# Tuning a nanobody against a thioredoxin family protein

How does a binder grip a surface where oily and polar groups sit side by side? Covering hydrocarbon is usually favorable, but burying an amide or a charge strips away water whose hydrogen bonds need replacing. That is the problem on this thioredoxin family protein from Gracilibacillus, where the site spans helices, strands and loops.

The target: MEELKEKTWNILNGEKAIIFIYTPFCATCQLAEKMIHIIEQENQSRVIYQMNASFYPDFMADNKIESVPALVFWDGARVQDKIYAMESVTKLFNIIGEWEQKWSISQ

The starting nanobody: QVQLVESGGALVQPGGSLRLSCAASGFTVSRYISRWYRQAPGKEREWVAGMNSSGTYISYEDSVKGRFTISRDDARNTVYLQMNSLKPEDTAVYYCNVKRAHQYWGQGTQVTVSS

Here is the predicted structure of the unmutated complex.
């Protein structure tokens, strides 16, 4: 996953993205990260961001993200969709696929 | 087929300028986030500059801010990196990258800054 940094956040304005939200000392976050790495191995051209929630309290509050781990769809202005239940690789893969279709997958 | 081809890399003296080009074919580059990366010998690839798909948000790595400018020509389907006040520390292979859900890389162009 690609770590979000303050200077790269500006580029996501007006852009769609999938973001994994975590904190460094979170065991359930570490399990969810492993599931996302499996999904990344399936297609290494796929881009998923990761964000340390501790550095972005305004983002968490503004988008009503009240728990970690979270996987979210950023629509270019706000979090459009979010999940907290990292149940399985298969479920995460399907959700990520659904969100990728929201890019309108234009050719 | 989707293709990115970088060009414009050269040997230049310190304080010189270069313009890198990244010509896209098989897709419309303005639908993507455009990015430039560089990799010096024995170092990790590092992000240099990025521009969102509309061109309204642009960001730079601190060491190049004020010296480098990312731009795009939609009619030519081409991304540029204008590099001014070049330093020996800017010596690297420069890579074009475009991104939506998935990303694509060019093959790179060598920039060498040496007195």
């Amino acid at each position: 996953m690609e770590e979000l940094k303050e200077k790269t956040w500006n580029i996501l304005n007006g852009e769609k993205a999938i973001i994994f939200i975590y904190t460094p000392f979170c065991a359930t976050c570490q399990l969810a990260e492993k599931m996302i790495h499996i999904i990344e191995q399936e297609n290494q051209s796929r881009v998923i961001y990761q964000m340390n929630a501790s550095f972005y309290p305004d983002f968490m509050a503004d988008n009503k993200i009240e728990s970690v781990p979270a996987l979210v769809f950023w629509d270019g202005a706000r979090v459009q969709d979010k999940i907290y239940a990292m149940e399985s690789v298969t479920k995460l893969f399907n959700i990520i696929g659904e969100w990728e279709q929201k890019w309108s997958i234009s050719q | 087929q989707v293709q990115l081809v970088e060009s414009g890399g050269a040997l230049v003296q310190p304080g010189g300028s270069l313009r890198l080009s990244c010509a896209a074919s098989g897709f419309t580059v303005s639908r993507y986030i455009s990015r430039w990366y560089r990799q010096a010998p024995g170092k990790e690839r590092e992000w240099v500059a990025g521009m969102n798909s509309s061109g309204t948000y642009i960001s730079y790595e601190d060491s190049v801010k004020g010296r480098f400018t990312i731009s795009r020509d939609d009619a030519r389907n081409t991304v540029y990196l204008q590099m001014n006040s070049l330093k020996p520390e800017d010596t690297a292979v420069y890579y074009c990258n475009v991104k939506r859900a998935h990303q694509y890389w060019g093959q790179g162009t060598q920039v060498t800054v040496s007195s």

Residues are numbered sequentially along each chain, not by an antibody scheme. All structures and all gains or losses in binding are computed, with no experimental confirmation. Each variant is built from and compared with the baseline, the best design so far.

## p.Arg100Gln

Arg100, in the binder's CDR3 loop, hydrogen-bonds to the backbone of target Trp103. What happens with a shorter, neutral side chain?

Prediction: The variant is expected to be a stronger binder and becomes the baseline. Gln100 rests against Trp103 without that bond. Shedding a charge may lower the cost of displacing water, though the contacts offer no clear explanation.

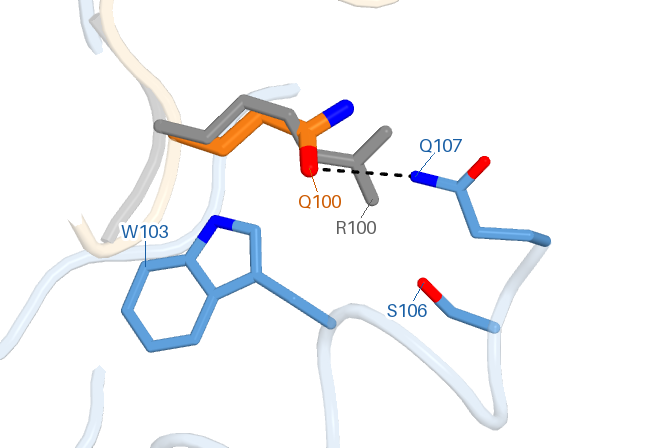
The p.Arg100Gln swap near target Trp103, Ser106 and Gln107, with the old side chain gray, the new one orange and target residues blue. Throughout, dashed lines are the polar contacts of just the one model drawn; the text goes by what most predictions agree on, which may be fewer bonds.

## p.Arg31Ser/p.Tyr57Val

In CDR1, Arg31 hydrogen-bonds to target Gln107; in CDR2, Tyr57 lies against target Asn10 and Asn13. Can smaller residues do these jobs?

Prediction: Predicted binding is reduced. Ser31 has no lasting contact, Val57 reaches only Asn10, and binder Asn52 loses its bond to the Asn13 backbone. Lost reach at either position could be responsible.

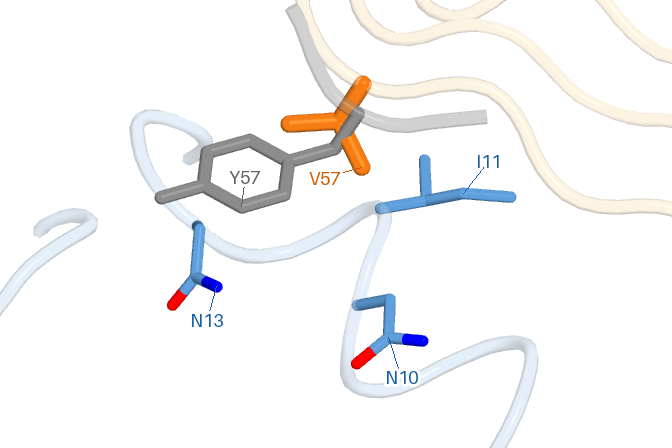
The p.Tyr57Val swap with target Asn10, Ile11 and Asn13.

## p.Asn52Gly

Asn52 of CDR2 touches target Ile11 and Glu15 and hydrogen-bonds to the Asn13 backbone. What if its side chain goes?

Prediction: The swap is predicted to be severely damaging, and the complex cannot be modelled reliably. Glycine removes the amide and adds flexibility, so Asn52 probably both anchors and shapes this loop.

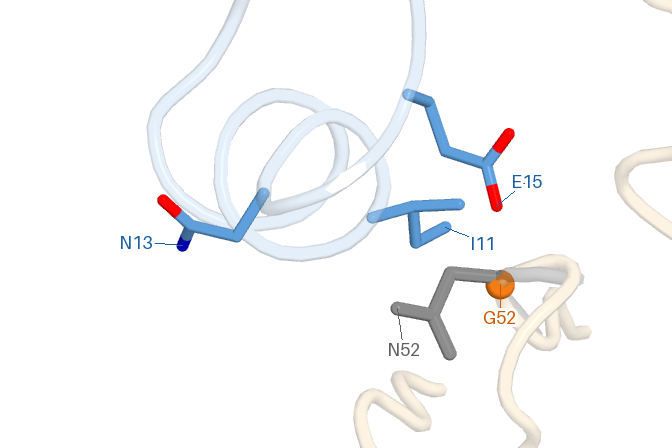
The p.Asn52Gly variant overlaid on the baseline pose, with target Ile11, Asn13 and Glu15.

## p.His102Arg

His102 in CDR3 nestles against target Ser45 and Arg46, hydrogen-bonding to Ser45 and the Arg46 backbone. How does a long, positive side chain fare?

Prediction: This variant is inferior by the score. Arg102 gains a salt bridge to target Glu100, but loses both hydrogen bonds and brings its charge close to Arg46. Those costs appear to outweigh the new pairing.

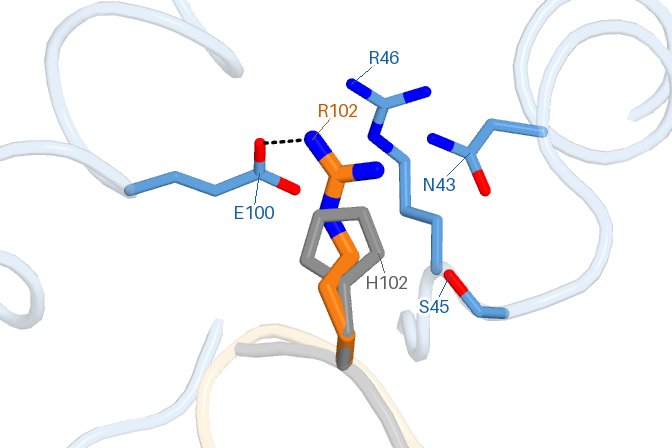
The p.His102Arg swap among target Asn43, Ser45, Arg46 and Glu100.

## p.Arg31Trp/p.Ser53Leu

Binder Arg31 bonds to target Gln107, while Ser53 in CDR2 hydrogen-bonds to target Glu15 through both backbone and side chain. Do hydrophobic replacements suit these spots?

Prediction: A much weaker binder is expected, with no trustworthy pose. Leucine cannot replace the serine hydroxyl beside a carboxylate, a plausible cause, although the bulky tryptophan may contribute.

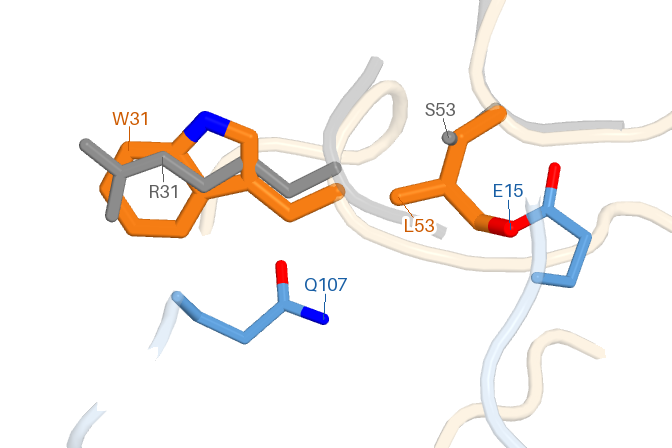
The p.Ser53Leu and p.Arg31Trp swaps with target Glu15 and Gln107.

## p.Met51Phe

Met51 in CDR2 only grazes target Ile11. What does an aromatic ring do here?

Prediction: The swap is predicted to be damaging. Phe51 makes the same marginal contact, so the interface does not explain the decline. The rigid ring may fit less well within the nanobody itself.

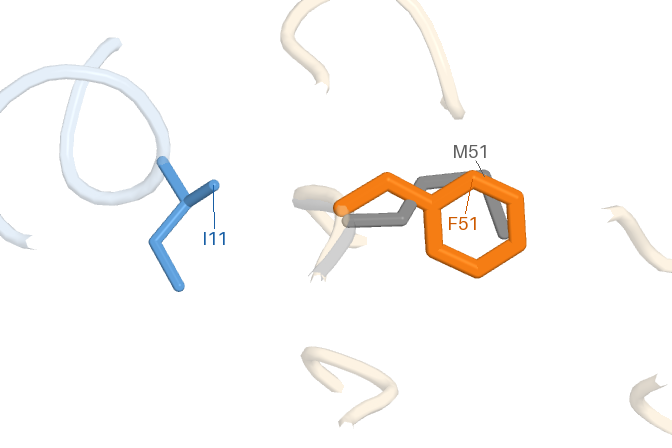
The p.Met51Phe swap beside target Ile11.

## p.Thr56Lys/p.Ala101Phe

Thr56 in CDR2 has no persistent target contact. Ala101 in CDR3 touches target Glu100 and Trp103 and pairs backbone to backbone with Val47. Is there room for larger residues?

Prediction: Predicted binding is greatly improved, and both swaps enter the baseline. Phe101 keeps alanine's contacts and adds target Lys16, Ala17, Ile18 and Phe73, while Lys56 stays unengaged. Binder Gln100 loses its contact with Trp103, and His102 its bond to the Arg46 backbone. Filling a largely hydrophobic pocket is the likeliest source of the gain, though neither swap is tested alone.

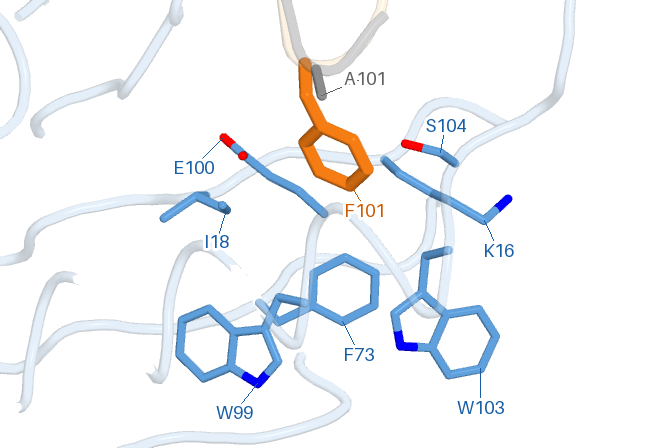
The p.Ala101Phe swap amid target Lys16, Ile18, Phe73, Trp99, Glu100, Trp103 and Ser104.

## p.Ile33Leu/p.Ile58Thr

Ile33 in CDR1 sits against target Ile11 and Glu15, and the backbone of Ile58 in CDR2 bonds to target Asn10. How much does isoleucine matter?

Prediction: The pair is predicted to be tolerated, with no real gain, so the baseline stays. Both positions keep their contacts, plausibly because leucine is similarly oily and the bond at 58 needs only backbone. Elsewhere, binder Gln100 gains a bond to the target Ile105 backbone, while a few packing contacts with Ile11 and Ala17 disappear.

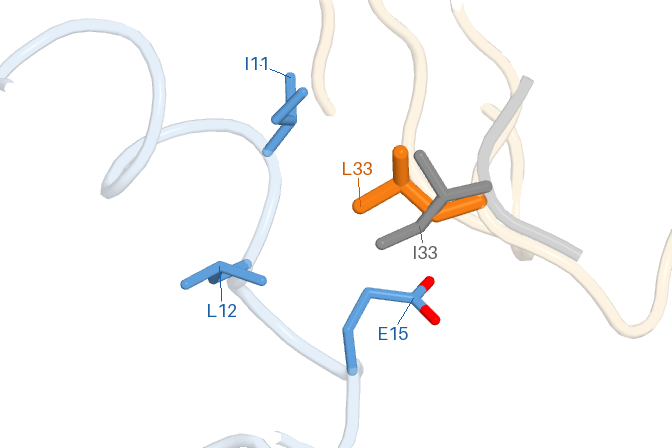
The p.Ile33Leu swap with target Ile11, Leu12 and Glu15.

## p.Tyr57Glu/p.Phe101Arg

Binder Tyr57 covers target Asn10 and Asn13, and Phe101 occupies the pocket by target Ile18 and Phe73. Can charges stand in for these rings?

Prediction: The variant is far inferior by the score, and its placement is uncertain. Arginine is a poor chemical match for an oily pocket and glutamate lacks tyrosine's broad face, so both may contribute.

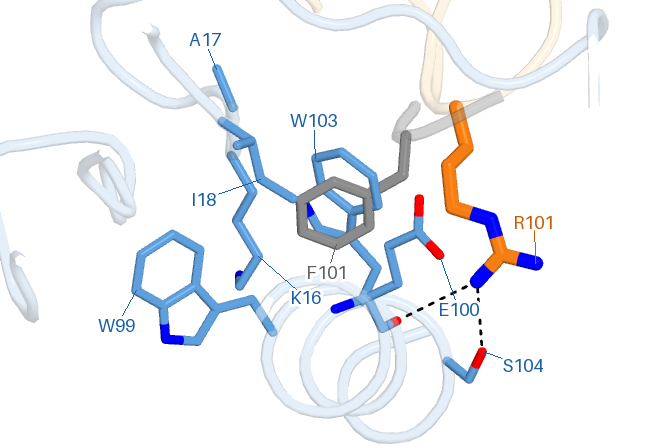
The p.Phe101Arg swap with target Lys16, Ala17, Ile18, Trp99, Glu100, Trp103 and Ser104.

## p.Phe27Tyr/p.Tyr57Met

Phe27 in CDR1 just brushes target Gln107, while binder Tyr57 spans target Asn10 and Asn13. What follows from adding a hydroxyl to one and making the other flexible?

Prediction: Predicted binding falls sharply. Tyr27 holds no contact and Met57 touches only Asn10. Binder Trp47, Ile58 and Ser59 also lose contacts with target Ile11, Asn10 and Lys7, respectively, suggesting a loosened grip along this helix.

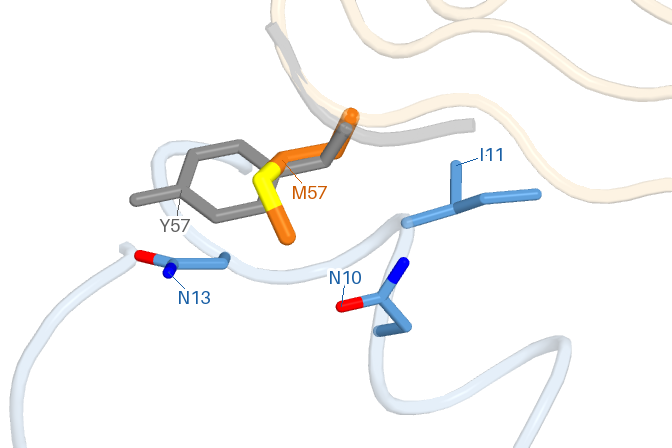
The p.Tyr57Met swap with target Asn10, Ile11 and Asn13.

## p.Ser53Tyr/p.Gln100Phe

Binder Ser53 bonds twice to target Glu15, whereas Gln100 now only skims target Ile105. Will these positions take aromatic rings?

Prediction: The pair is predicted to be highly damaging, and no dependable complex emerges. Tyrosine carries its hydroxyl much farther out than serine, which could spoil the fit at Glu15, but Phe100 cannot be ruled out.

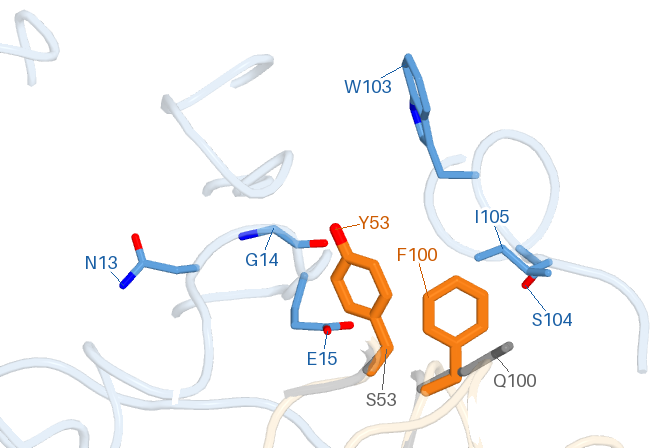
The p.Ser53Tyr/p.Gln100Phe variant overlaid on the baseline pose, with target Asn13, Gly14, Glu15, Trp103, Ser104 and Ile105.

## p.Phe101Arg/p.His102Ile

Binder Phe101 fills its pocket, and His102 touches target Ser45 and Arg46, bonding to the serine. What if the first turns charged and the second oily?

Prediction: The variant is expected to bind much more weakly. Arg101 keeps the backbone bond to target Val47 and touches Glu100 and Trp103, but abandons Lys16, Ala17, Ile18 and Phe73. Ile102 merely touches Ser45. A new salt bridge from binder Lys99 to target Glu2 apparently cannot offset the vacated pocket and missing hydrogen bond.

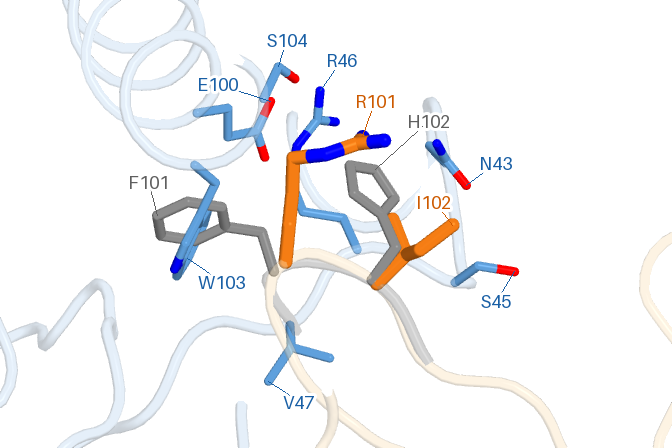
The p.Phe101Arg/p.His102Ile swaps with target Asn43, Ser45, Arg46, Val47, Glu100, Trp103 and Ser104.

## p.Gly50Ser/p.Phe101Leu

Gly50 in CDR2 makes faint contact with target Ile11, and binder Phe101 reaches target Ile18 and Phe73. How do a small polar addition and an aliphatic pocket residue fare?

Prediction: Predicted binding is greatly reduced. Leu101 touches the same residues as phenylalanine, and Ser50 has no stable contact. Binder Trp47 leaves target Lys7 and Ile11, and Lys99 replaces Arg35 as the partner of target Glu2. Leucine may fill the pocket less fully, or serine may disturb its neighbors; the pair cannot separate these explanations.

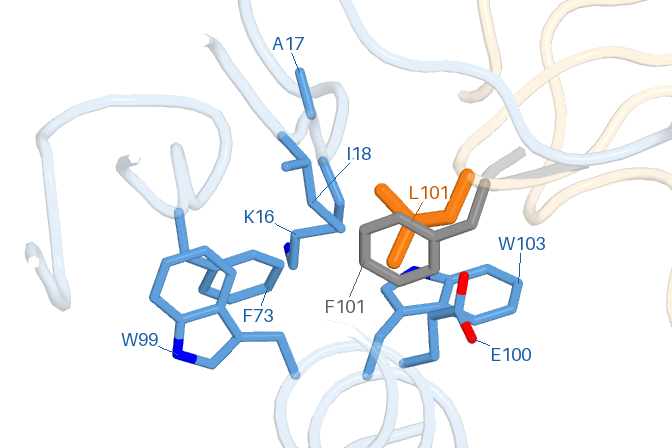
The p.Phe101Leu swap with target Lys16, Ala17, Ile18, Phe73, Trp99, Glu100 and Trp103.

## p.Lys99Asn

Lys99 in CDR3 lies along target Val47 and Tyr49 and hydrogen-bonds to the tyrosine. Does a short amide serve as well?

Prediction: Predicted binding is essentially unchanged, and the baseline is kept. Asn99 retains the bond but not the packing. Binder Arg35 and Gln100 gain bonds to target Tyr49 and Glu15, while several contacts with Ile11 fade. These shifts may cancel, and the charge seems dispensable.

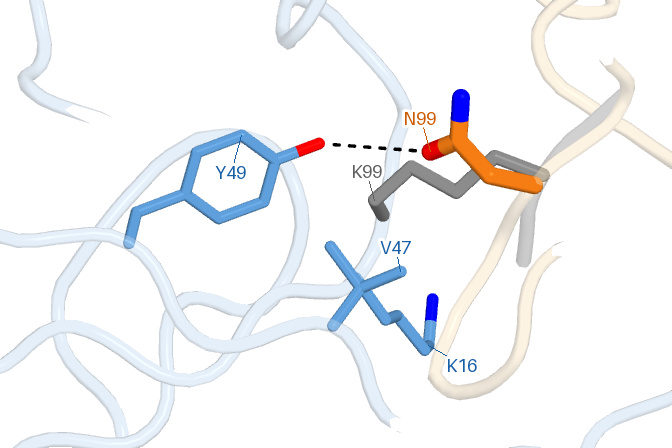
The p.Lys99Asn swap with target Lys16, Val47 and Tyr49.

## p.Gly26His/p.Lys99Val

Gly26 in CDR1 lightly touches target Gln107, and binder Lys99 engages target Val47 and Tyr49. What do a ring at the edge and a compact hydrocarbon at 99 bring?

Prediction: The pair is predicted to be advantageous and joins the baseline. His26 makes no sustained contact, and Val99 touches just Val47. Valine may supply hydrophobic contact without the cost of burying a charge, but its share of the gain is not isolated.

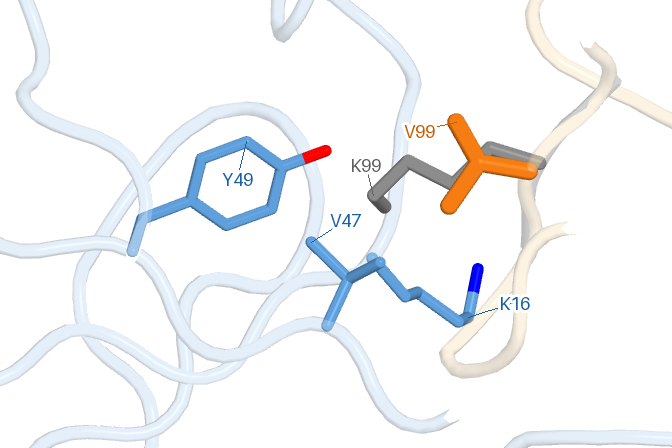
The p.Lys99Val swap with target Lys16, Val47 and Tyr49.

## p.Ser59Arg/p.Tyr104Gly

Ser59 in CDR2 touches target Lys7 and Ile11, bonding to Asn10 and the Lys7 backbone. Tyr104 in CDR3 only flanks target Gln107. What if one grows and the other shrinks?

Prediction: A far weaker binder is expected, with no credible binding arrangement. Arginine could crowd the helix and repel Lys7, while glycine could loosen CDR3.

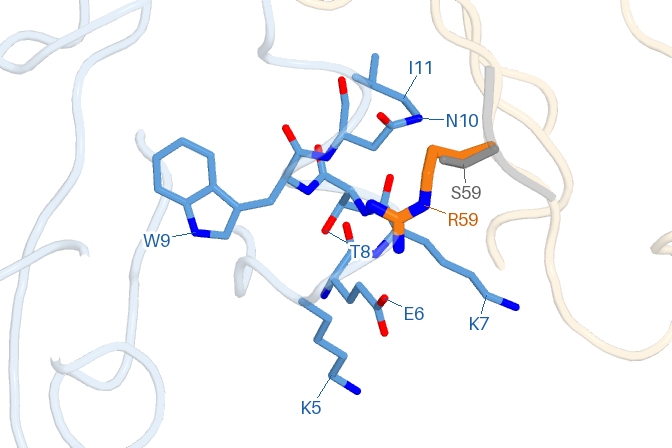
The p.Ser59Arg swap, with the variant overlaid on the baseline pose, beside target residues Lys5 through Ile11.

## p.Tyr57Leu/p.Phe101Trp

Binder Tyr57 rests on target Asn10 and Asn13, while Phe101 contacts the pocket from target Ile18 to Trp103. How does leucine at one site combine with a larger ring at the other?

Prediction: The variant is inferior by the score. Trp101 stays in the pocket and bonds to the target Glu100 backbone, but loses Trp103. Leu57 touches only Asn13, and binder Ile58 and Ser59 lose their bonds to Asn10. That weakened CDR2 network may explain the drop, leaving tryptophan's own effect unresolved.

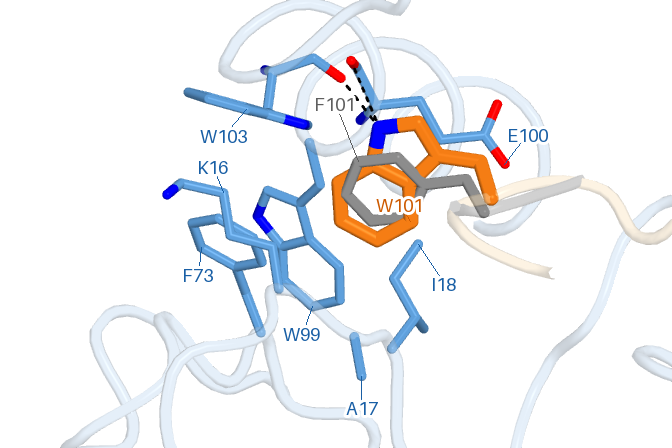
The p.Phe101Trp swap with target Lys16, Ala17, Ile18, Phe73, Trp99, Glu100 and Trp103.

## The design with p.Gly26His/p.Thr56Lys/p.Lys99Val/p.Arg100Gln/p.Ala101Phe

This combination is the best overall. Its interface is modelled with confidence, and its predicted binding is far better than that of the starting nanobody.

The final sequence: QVQLVESGGALVQPGGSLRLSCAASHFTVSRYISRWYRQAPGKEREWVAGMNSSGKYISYEDSVKGRFTISRDDARNTVYLQMNSLKPEDTAVYYCNVVQFHQYWGQGTQVTVSS

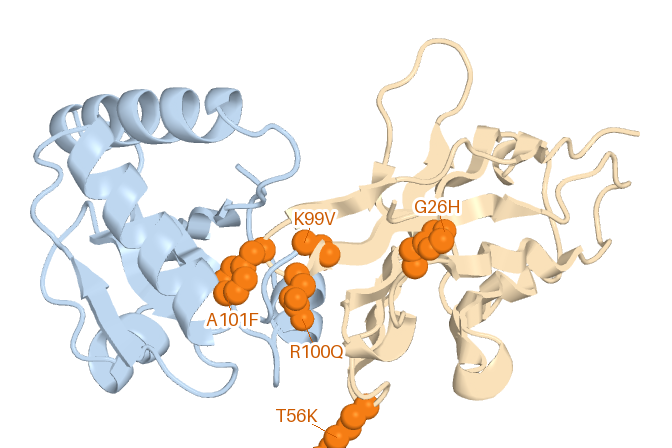
The final complex, with the target pale blue, the binder pale orange and side chains that differ from the start as orange spheres.

## What this target wants

The predictions favor phenylalanine at binder position 101, in the pocket around target Ile18, Phe73 and Trp103. Around it they favor neutral residues: valine at 99, glutamine at 100 and a hydrogen-bonding histidine at 102. The backbones of binder residues 101 and 103 pair with target Val47 and Ser45.

On the other patch, they favor keeping small hydrogen-bonding residues at binder positions 52, 53 and 59, and Tyr57 across target Asn10 and Asn13. Every variant lacking that tyrosine fares worse, though each carries a second swap. Binder Ile33 and framework Trp47 cover target Ile11, while Arg35 and Asp62 form salt bridges with target Glu2 and Lys7.

The models argue against glycine at 52, phenylalanine at 51 and arginine at 102. On the less direct evidence of paired swaps, they also discourage a charge at 101 and bulky side chains at 53 or 59.